# Side-chain changes in a minibinder against a Neomegalonema DUF3617 protein

A leucine on a target loop stood out in the starting complex, enclosed between the binder's first helix and first strand. The target was a DUF3617 domain-containing protein from Neomegalonema, and the binder had 66 residues. All structures and binding effects here came from prediction, with none measured at the bench.

Target sequence: MRFTRLFVFVFALGAPLAGCGESEKAAAAAGFPERAPGLWEQLSAIDGLEARGVSRVCVDAASDQTIWAFAQGQGLCALKEAGAGGAYVTECRQGGLILTSEIALSGDFKTAYEMKIATTMKPGEKATPMEKLMASTPAPSATITARRIGECEAGQRPGDFFVGGALVSNLLERAADLQSRP

Starting binder: SDELYERLKEEAREIAKEEGEDEDEDEDDLDFDELYLLPLGAPQYEAYFVNKKGKIVKIDIFPYYL

Structure prediction before any mutation:
């Protein structure tokens, strides 16, 4: 049994959640790129944290956009822009903080792709003094590099996410759980 | 930074000690030398530390907390 420690900040969702439960259609229509179905390896780096190994996710055509949307904060953030050349902007509200992420996607999405995420924080109108101080701290950037290694293996389901060869969760089930919460 | 990595690695060791409180632990039980990341976009990232025996400890982090 895994034990998880959670750094919990009070999430004050003062506006409707970004991309209401039915707004996956808008994100899909706005165009996260379609990935070839199969088993994808991902190597992630956040400034100051470098992964030492690849994670894996099983993707099929029917679930691809839902997996994208979940990874981009479905239910917590709004997609604000799909810019020219595959650039995206998301905005999240967390208490009195506004977090804006600029996302750059590149590659063919059939054999490989790269995703770069840069996040900035700003205080909103009602930010507390502590939140204003937090907003002055630079947020790290993230880079994901991914490649397709073949078909999903027997027994794997779309959305299955693997760390060190072990199944840790199914991202579609997590996305569904998030949408069912009040 | 190397400081952030070491802080999170020590947190993973503390979690593992709490979970294995009634078991003998050796150096391999506490040697979390593999790190995997699942970026969920803002505001949360998931870090997965794995020891030499395959035990996984998950830590949820926010980018701006780092």

That leucine was target L49. From there, the binder's first strand ran past target I46, I144 and F161 toward F70, while its tail lay near P140 and M134. Each mutant was made from, and compared with, the best design up to that point, called the parent. All substitutions were in the binder.

## 1. L37F

L37F likely left complex formation unaffected. On the first strand, the leucine had rested against target S44, I46 and L49. Phenylalanine kept that company and reached A51, but the backbone hydrogen bond to S44 disappeared. The pocket apparently accepted a larger hydrophobe without rewarding it, and the parent stayed.

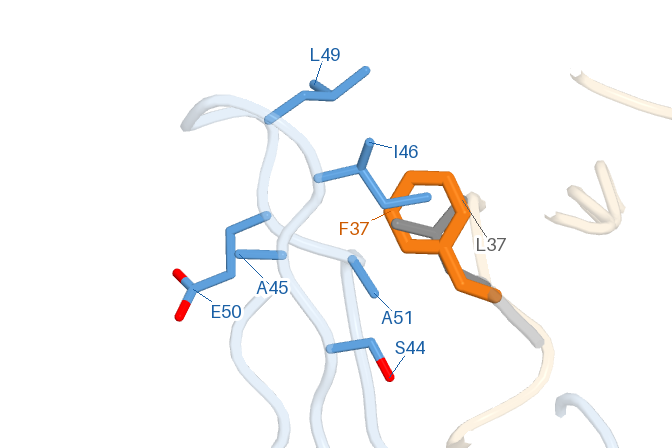
L37F near target S44, I46, L49 and A51, with the old side chain gray, the new one orange and target residues blue. Here and below, any dashes link polar atoms that lie close in one sampled model; a bond that most other predictions lack is treated as absent in the text.

## 2. E19I+Y45L+F62Y

Consider E19I+Y45L+F62Y, which was predicted to leave binding about the same. Helix position 19 had no lasting target contact either way. On the second strand, the smaller L45 kept target I46 but lost A142, and binder L37 also let go of I46. On the third strand, Y62 settled against target Q94, which phenylalanine had only grazed. Gains and losses may have cancelled, and none of these substitutions was kept.

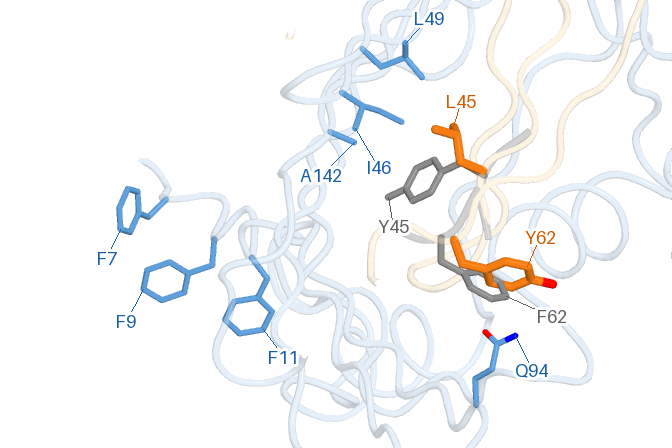
Y45L and F62Y, with target I46, L49, Q94 and A142.

## 3. L40D

L40D, within the binding region, had a neutral predicted influence on binding. The first-strand leucine had leaned on target F70, whereas aspartate only brushed A71, Q72 and I117. The binder shifted, losing the contact between its P63 and target P140 but adding a backbone hydrogen bond from its L35 to target G53. This suggested that the F70 contact was dispensable in this parent, which was retained.

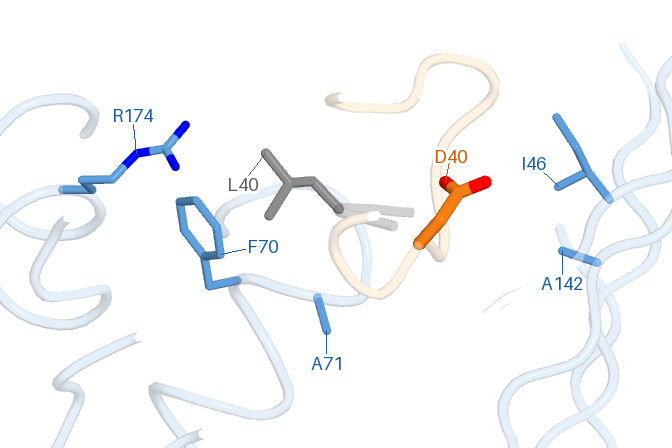
L40D, with target F70 and A71 among the residues drawn.

## 4. I15L

I15L likely made no real difference to complex formation. Neither isomer held a contact with the target from this first-helix position, so rearranging the branch had little to act on. It was not carried forward.

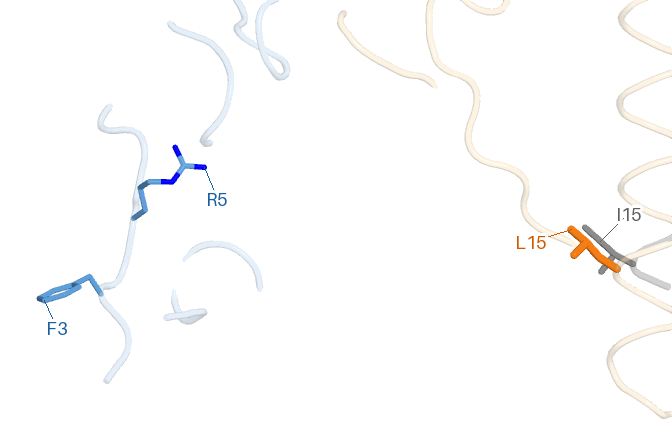
I15L, with target F3 and R5.

## 5. E18W

Next came E18W, which tended to leave predicted binding alone. The helix glutamate had formed a salt bridge with target R5, and tryptophan found no stable partner in its place. That ion pair probably contributed little, as is common for solvent-exposed ones. The parent was unchanged.

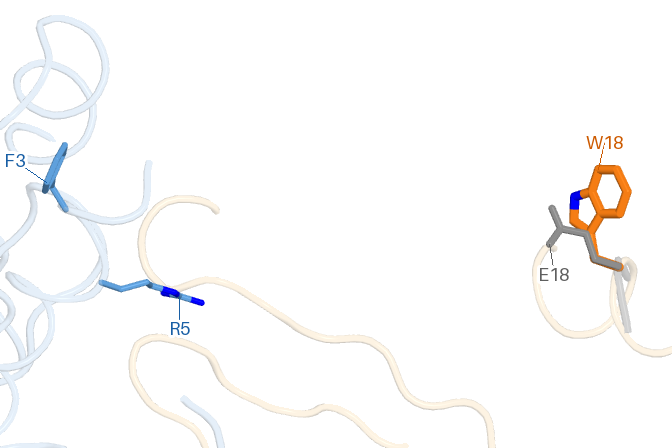
E18W, with target F3 and R5.

## 6. P63L

P63L, in the binder's tail loop, favored binding in the prediction. Proline had touched target P140, and leucine kept that contact while extending to I46. The binder also resettled, gaining backbone hydrogen bonds from its L35 to target G53 and from its A42 to target T119. A longer nonpolar side chain plausibly covered more of this hydrophobic patch, though freeing the backbone from proline could also have helped. This mutant became the parent.

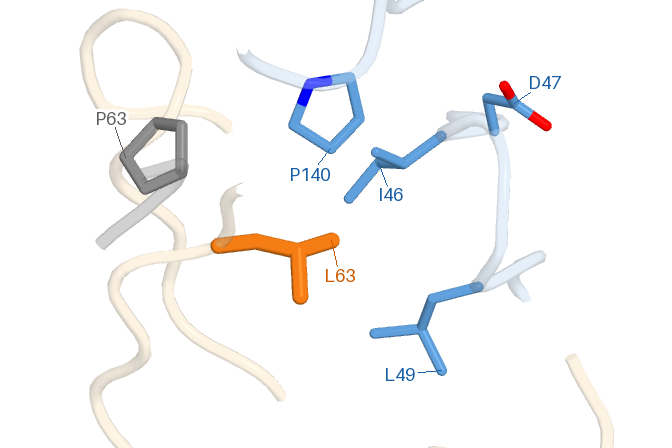
P63L beside target I46, D47, L49 and P140.

## 7. L37E+Y64R+Y65Q

L37E+Y64R+Y65Q likely disfavored complex formation severely, and no reliable binding arrangement emerged. In the parent, binder L37 had sat among target S44, I46, L49 and A51. In the tail, Y64 had lain against target M121 and M134, while Y65 hydrogen-bonded to D47 and covered P138 through P140. Putting charged or polar groups on these largely nonpolar surfaces was probably costly, but the blame could not be divided. The mutant was dropped.

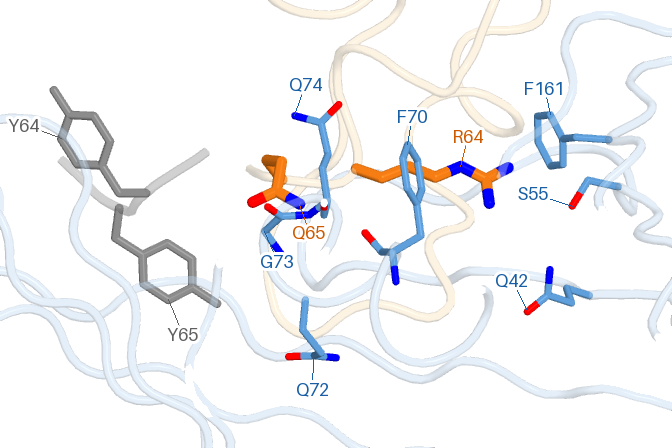
Y64R and Y65Q laid onto the parent's pose, with target residues including F70, Q72, Q74 and F161.

## 8. S1A+Y36H+L37D

Take S1A+Y36H+L37D, which was predicted to worsen binding greatly, again leaving no trustworthy placement. Binder S1 had bonded to target G48 through its backbone, something alanine could also do. First-strand Y36 had spread over target G53, V54, V163 and G164, and histidine offered a smaller, more polar ring. An acid in the hydrophobic pocket at binder position 37 was the feature shared with mutant 7, making it a suspect, although it was never tested alone. The parent stayed.

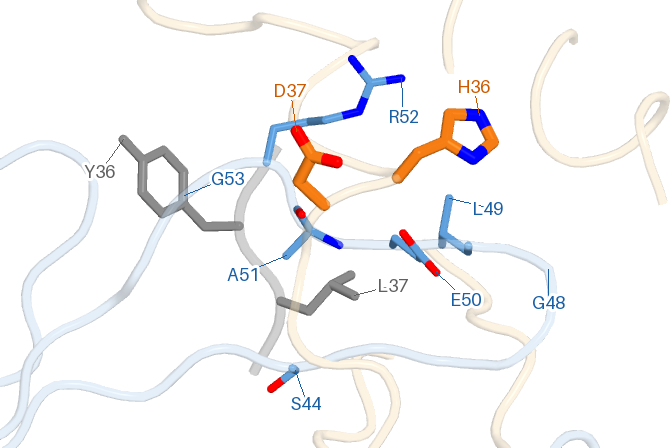
Y36H and L37D laid onto the parent's pose, with target S44, L49, A51, R52 and G53.

## 9. L38V

L38V, on the binder's first strand, strongly disfavored modelled binding. Valine still met target F161, as leucine had, but the binder moved. Its L40 lost target Q74, its P43 lost A139 and its A42 lost the hydrogen bond to T119, while its Y64 picked up Q94. The shorter, β-branched side chain may have seated the strand differently, though the contacts only partly explained so large a drop. Leucine was retained.

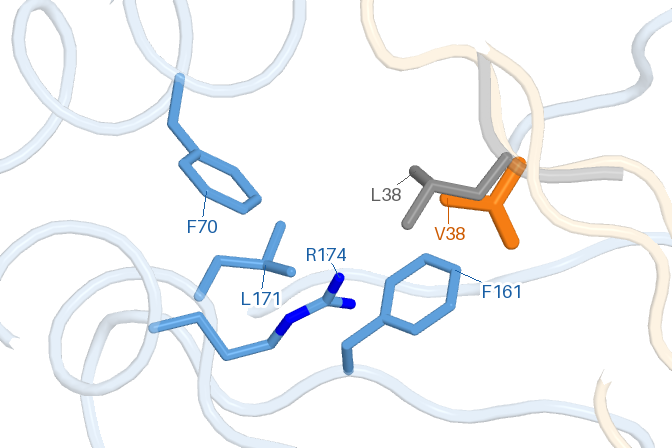
L38V, with target F70, F161, L171 and R174.

## 10. Q44R

Q44R likely favored complex formation. At the start of the second strand, glutamine had only skimmed target Q74 and Q94. Arginine laid its long side chain against target L76 and hydrogen-bonded to Q94, so reach combined with a polar tip seemed to suit this spot. Elsewhere, binder D2 gained a salt bridge with target R52 and binder L38 reached L171, while backbone bonds to target G48 and T119 lapsed. Q44R joined P63L in the parent.

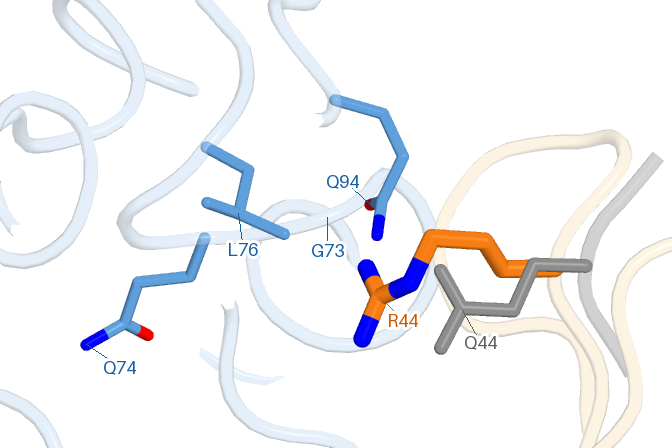
Q44R, with target G73, Q74, L76 and Q94.

## 11. Y5L+P39G+D60K

Consider Y5L+P39G+D60K, which was expected to bind far more weakly. Helix residue Y5 had touched target L49 and R52, and leucine kept only L49. First-strand P39 had rested on target I144, a contact glycine gave up while presumably loosening the backbone. Third-strand position 60 had hardly engaged the target to begin with. The binder shifted, losing its salt bridge to R52 and its contact with L171. No single culprit was isolated, and the set was discarded.

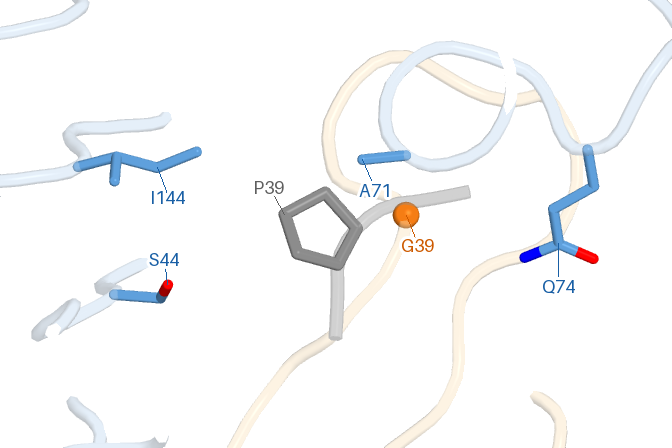
P39G, with target S44, A71, Q74 and I144.

## 12. Y45F

Y45F, within the binding region, disfavored predicted binding. Phenylalanine kept tyrosine's contact with target I46 and even added L49. However, the binder moved, and the R52 salt bridge, the L171 contact and the hydrogen bond from binder Y65 to target D47 all went. No hydrogen bond had been seen for the missing hydroxyl, so the local contacts did not explain the decline. Tyrosine stayed in the parent.

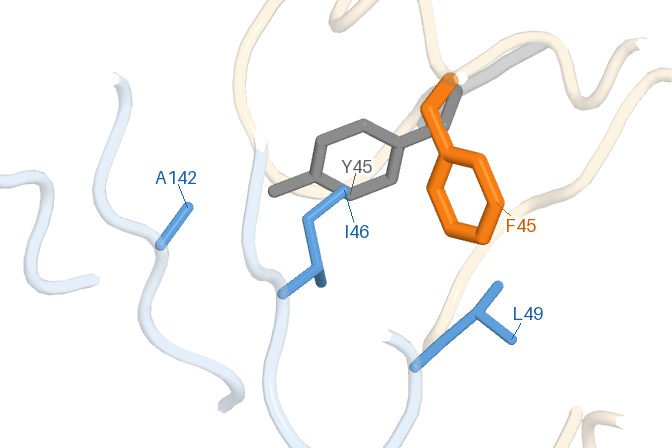
Y45F, with target I46, L49 and A142.

## 13. L35E+Y48L+K58R

L35E+Y48L+K58R likely disfavored complex formation heavily, and the binder could not be placed with confidence. Binder L35 had nestled against target L49 and A51 while its backbone paired with R52 and G53, an awkward setting for a carboxylate. Second-strand Y48 had covered target F161, V163 and V168, which leucine might span less well. On the third strand, K58R preserved a positive charge where lysine had sat near target R174. Either of the first two changes could have mattered most, and none was kept.

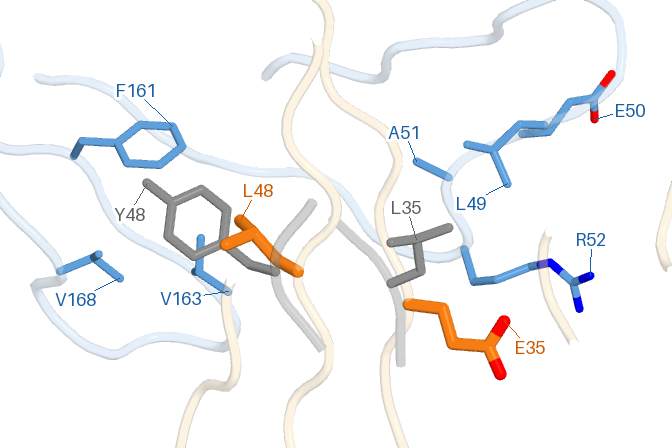
L35E and Y48L laid onto the parent's pose, with target L49, A51, R52, F161, V163 and V168.

## 14. L4F+L35D+R44Q

Then came L4F+L35D+R44Q, which worsened predicted binding by a wide margin. Binder L4 and L35 had both touched target L49. F4 lost steady contact altogether, and D35 lost the backbone pairing and merely grazed target R52. As the binder shifted, its L8 also left L49. R44Q undid the substitution from mutant 10, giving up the Q94 hydrogen bond. Both the unravelling around L49 and that reversal plausibly contributed, and the parent stood.

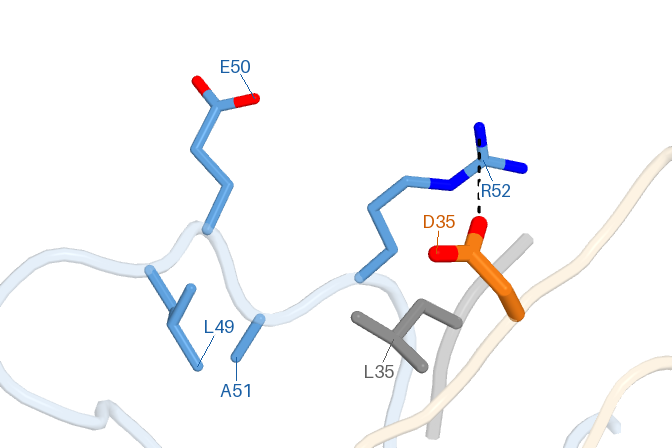
L35D, with target L49, E50, A51 and R52.

## 15. L40N+R44N+Y64F

L40N+R44N+Y64F, all within the binding region, sharply disfavored computed binding. N40 retained only a light touch on target F70. N44 still hydrogen-bonded to target Q94 but no longer reached L76, and F64 lost tyrosine's contacts with target F7 and M134. The displaced binder also pulled its L63 away from target I46. Since L40D had been tolerated in an earlier parent, positions 44 and 64 were the likelier causes. The mutant was set aside.

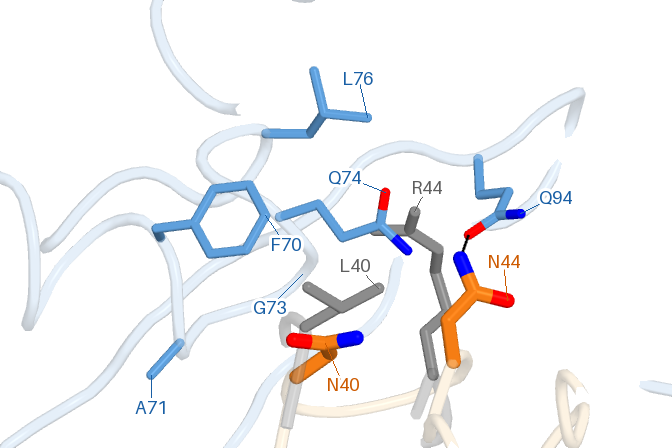
L40N and R44N, with target F70, A71, L76 and Q94.

## 16. P43G

P43G likely disfavored complex formation. In the turn between the first two strands, proline had pressed against target L99 and A139, whereas glycine scarcely met L99. The binder shifted, and its L38, P39 and R44 lost target L171, I144 and L76, respectively. Proline probably supplied both a nonpolar surface and a stiff turn that positioned its neighbors. It was retained.

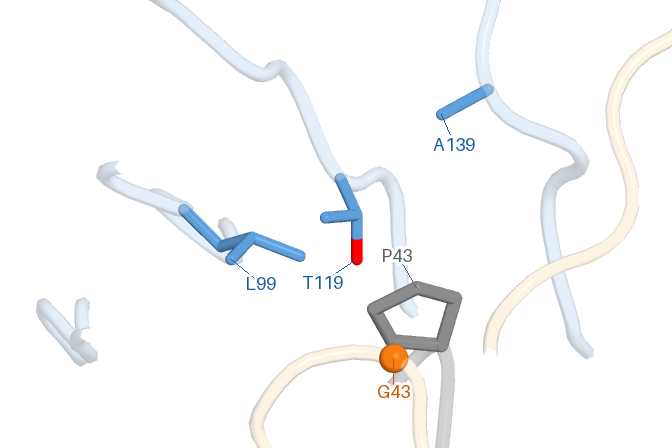
P43G, with target L99, T119 and A139.

## 17. L4I+Y5F+Y45W

Consider L4I+Y5F+Y45W, which was predicted to improve binding. On the helix, I4 kept target L49 and added G48, while F5 preserved tyrosine's contacts with L49 and R52. Y45 had touched only target I46, but the broad indole of W45 also reached S44, A142 and I144. In the adjusted pose, binder Y36 and L40 gained hydrogen bonds to the backbone of target G164 and A71, while binder R44 left L76 and Y65 lost its bond to D47. Fuller coverage by tryptophan was an attractive explanation, but it was not isolated from the helix changes. All three were kept.

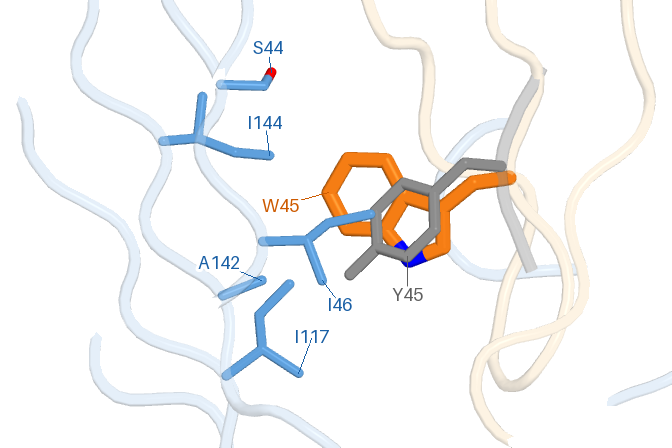
Y45W, with target S44, I46, I117, A142 and I144.

## What the predictions favored on this target

The best design was mutant 17, carrying L4I+Y5F+Q44R+Y45W+P63L. It was predicted to bind far better than the start, with a confidently modelled interface.

Final binder: SDEIFERLKEEAREIAKEEGEDEDEDEDDLDFDELYLLPLGAPRWEAYFVNKKGKIVKIDIFLYYL

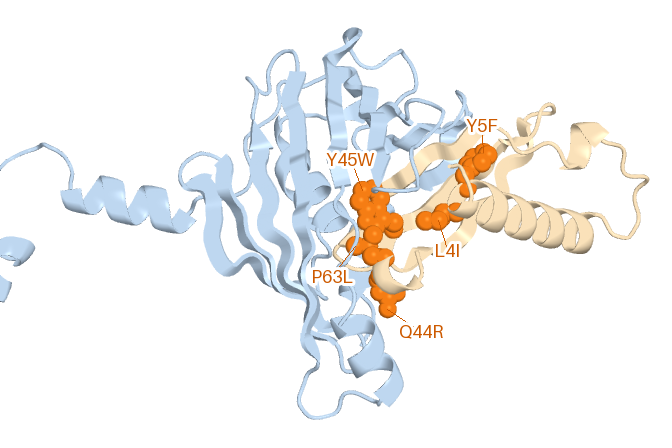
The whole final complex, with the target pale blue, the binder pale orange and side chains that differ from the start as orange spheres.

The predictions favored a hydrophobic enclosure around target L49, built from binder positions 4, 5, 8, 35 and 37, with the backbone at 35 paired to target R52. Toward target F161 and V163, they favored leucine at binder 38 and retained tyrosines at 36 and 48. Around target I46, they favored leucine at binder 63 and, as part of a combination, tryptophan at 45. Proline at binder 43 suited target L99, and arginine at 44 suited Q94. Binder 15, 18 and 40 tolerated the single substitutions tried.

The changes to avoid, by these predictions, were L38V, P43G and Y45F, each unfavorable alone. Acids at binder 35 or 37, glycine at 39 and replacements for Y64 appeared only in combinations, but every such combination was predicted to bind far worse.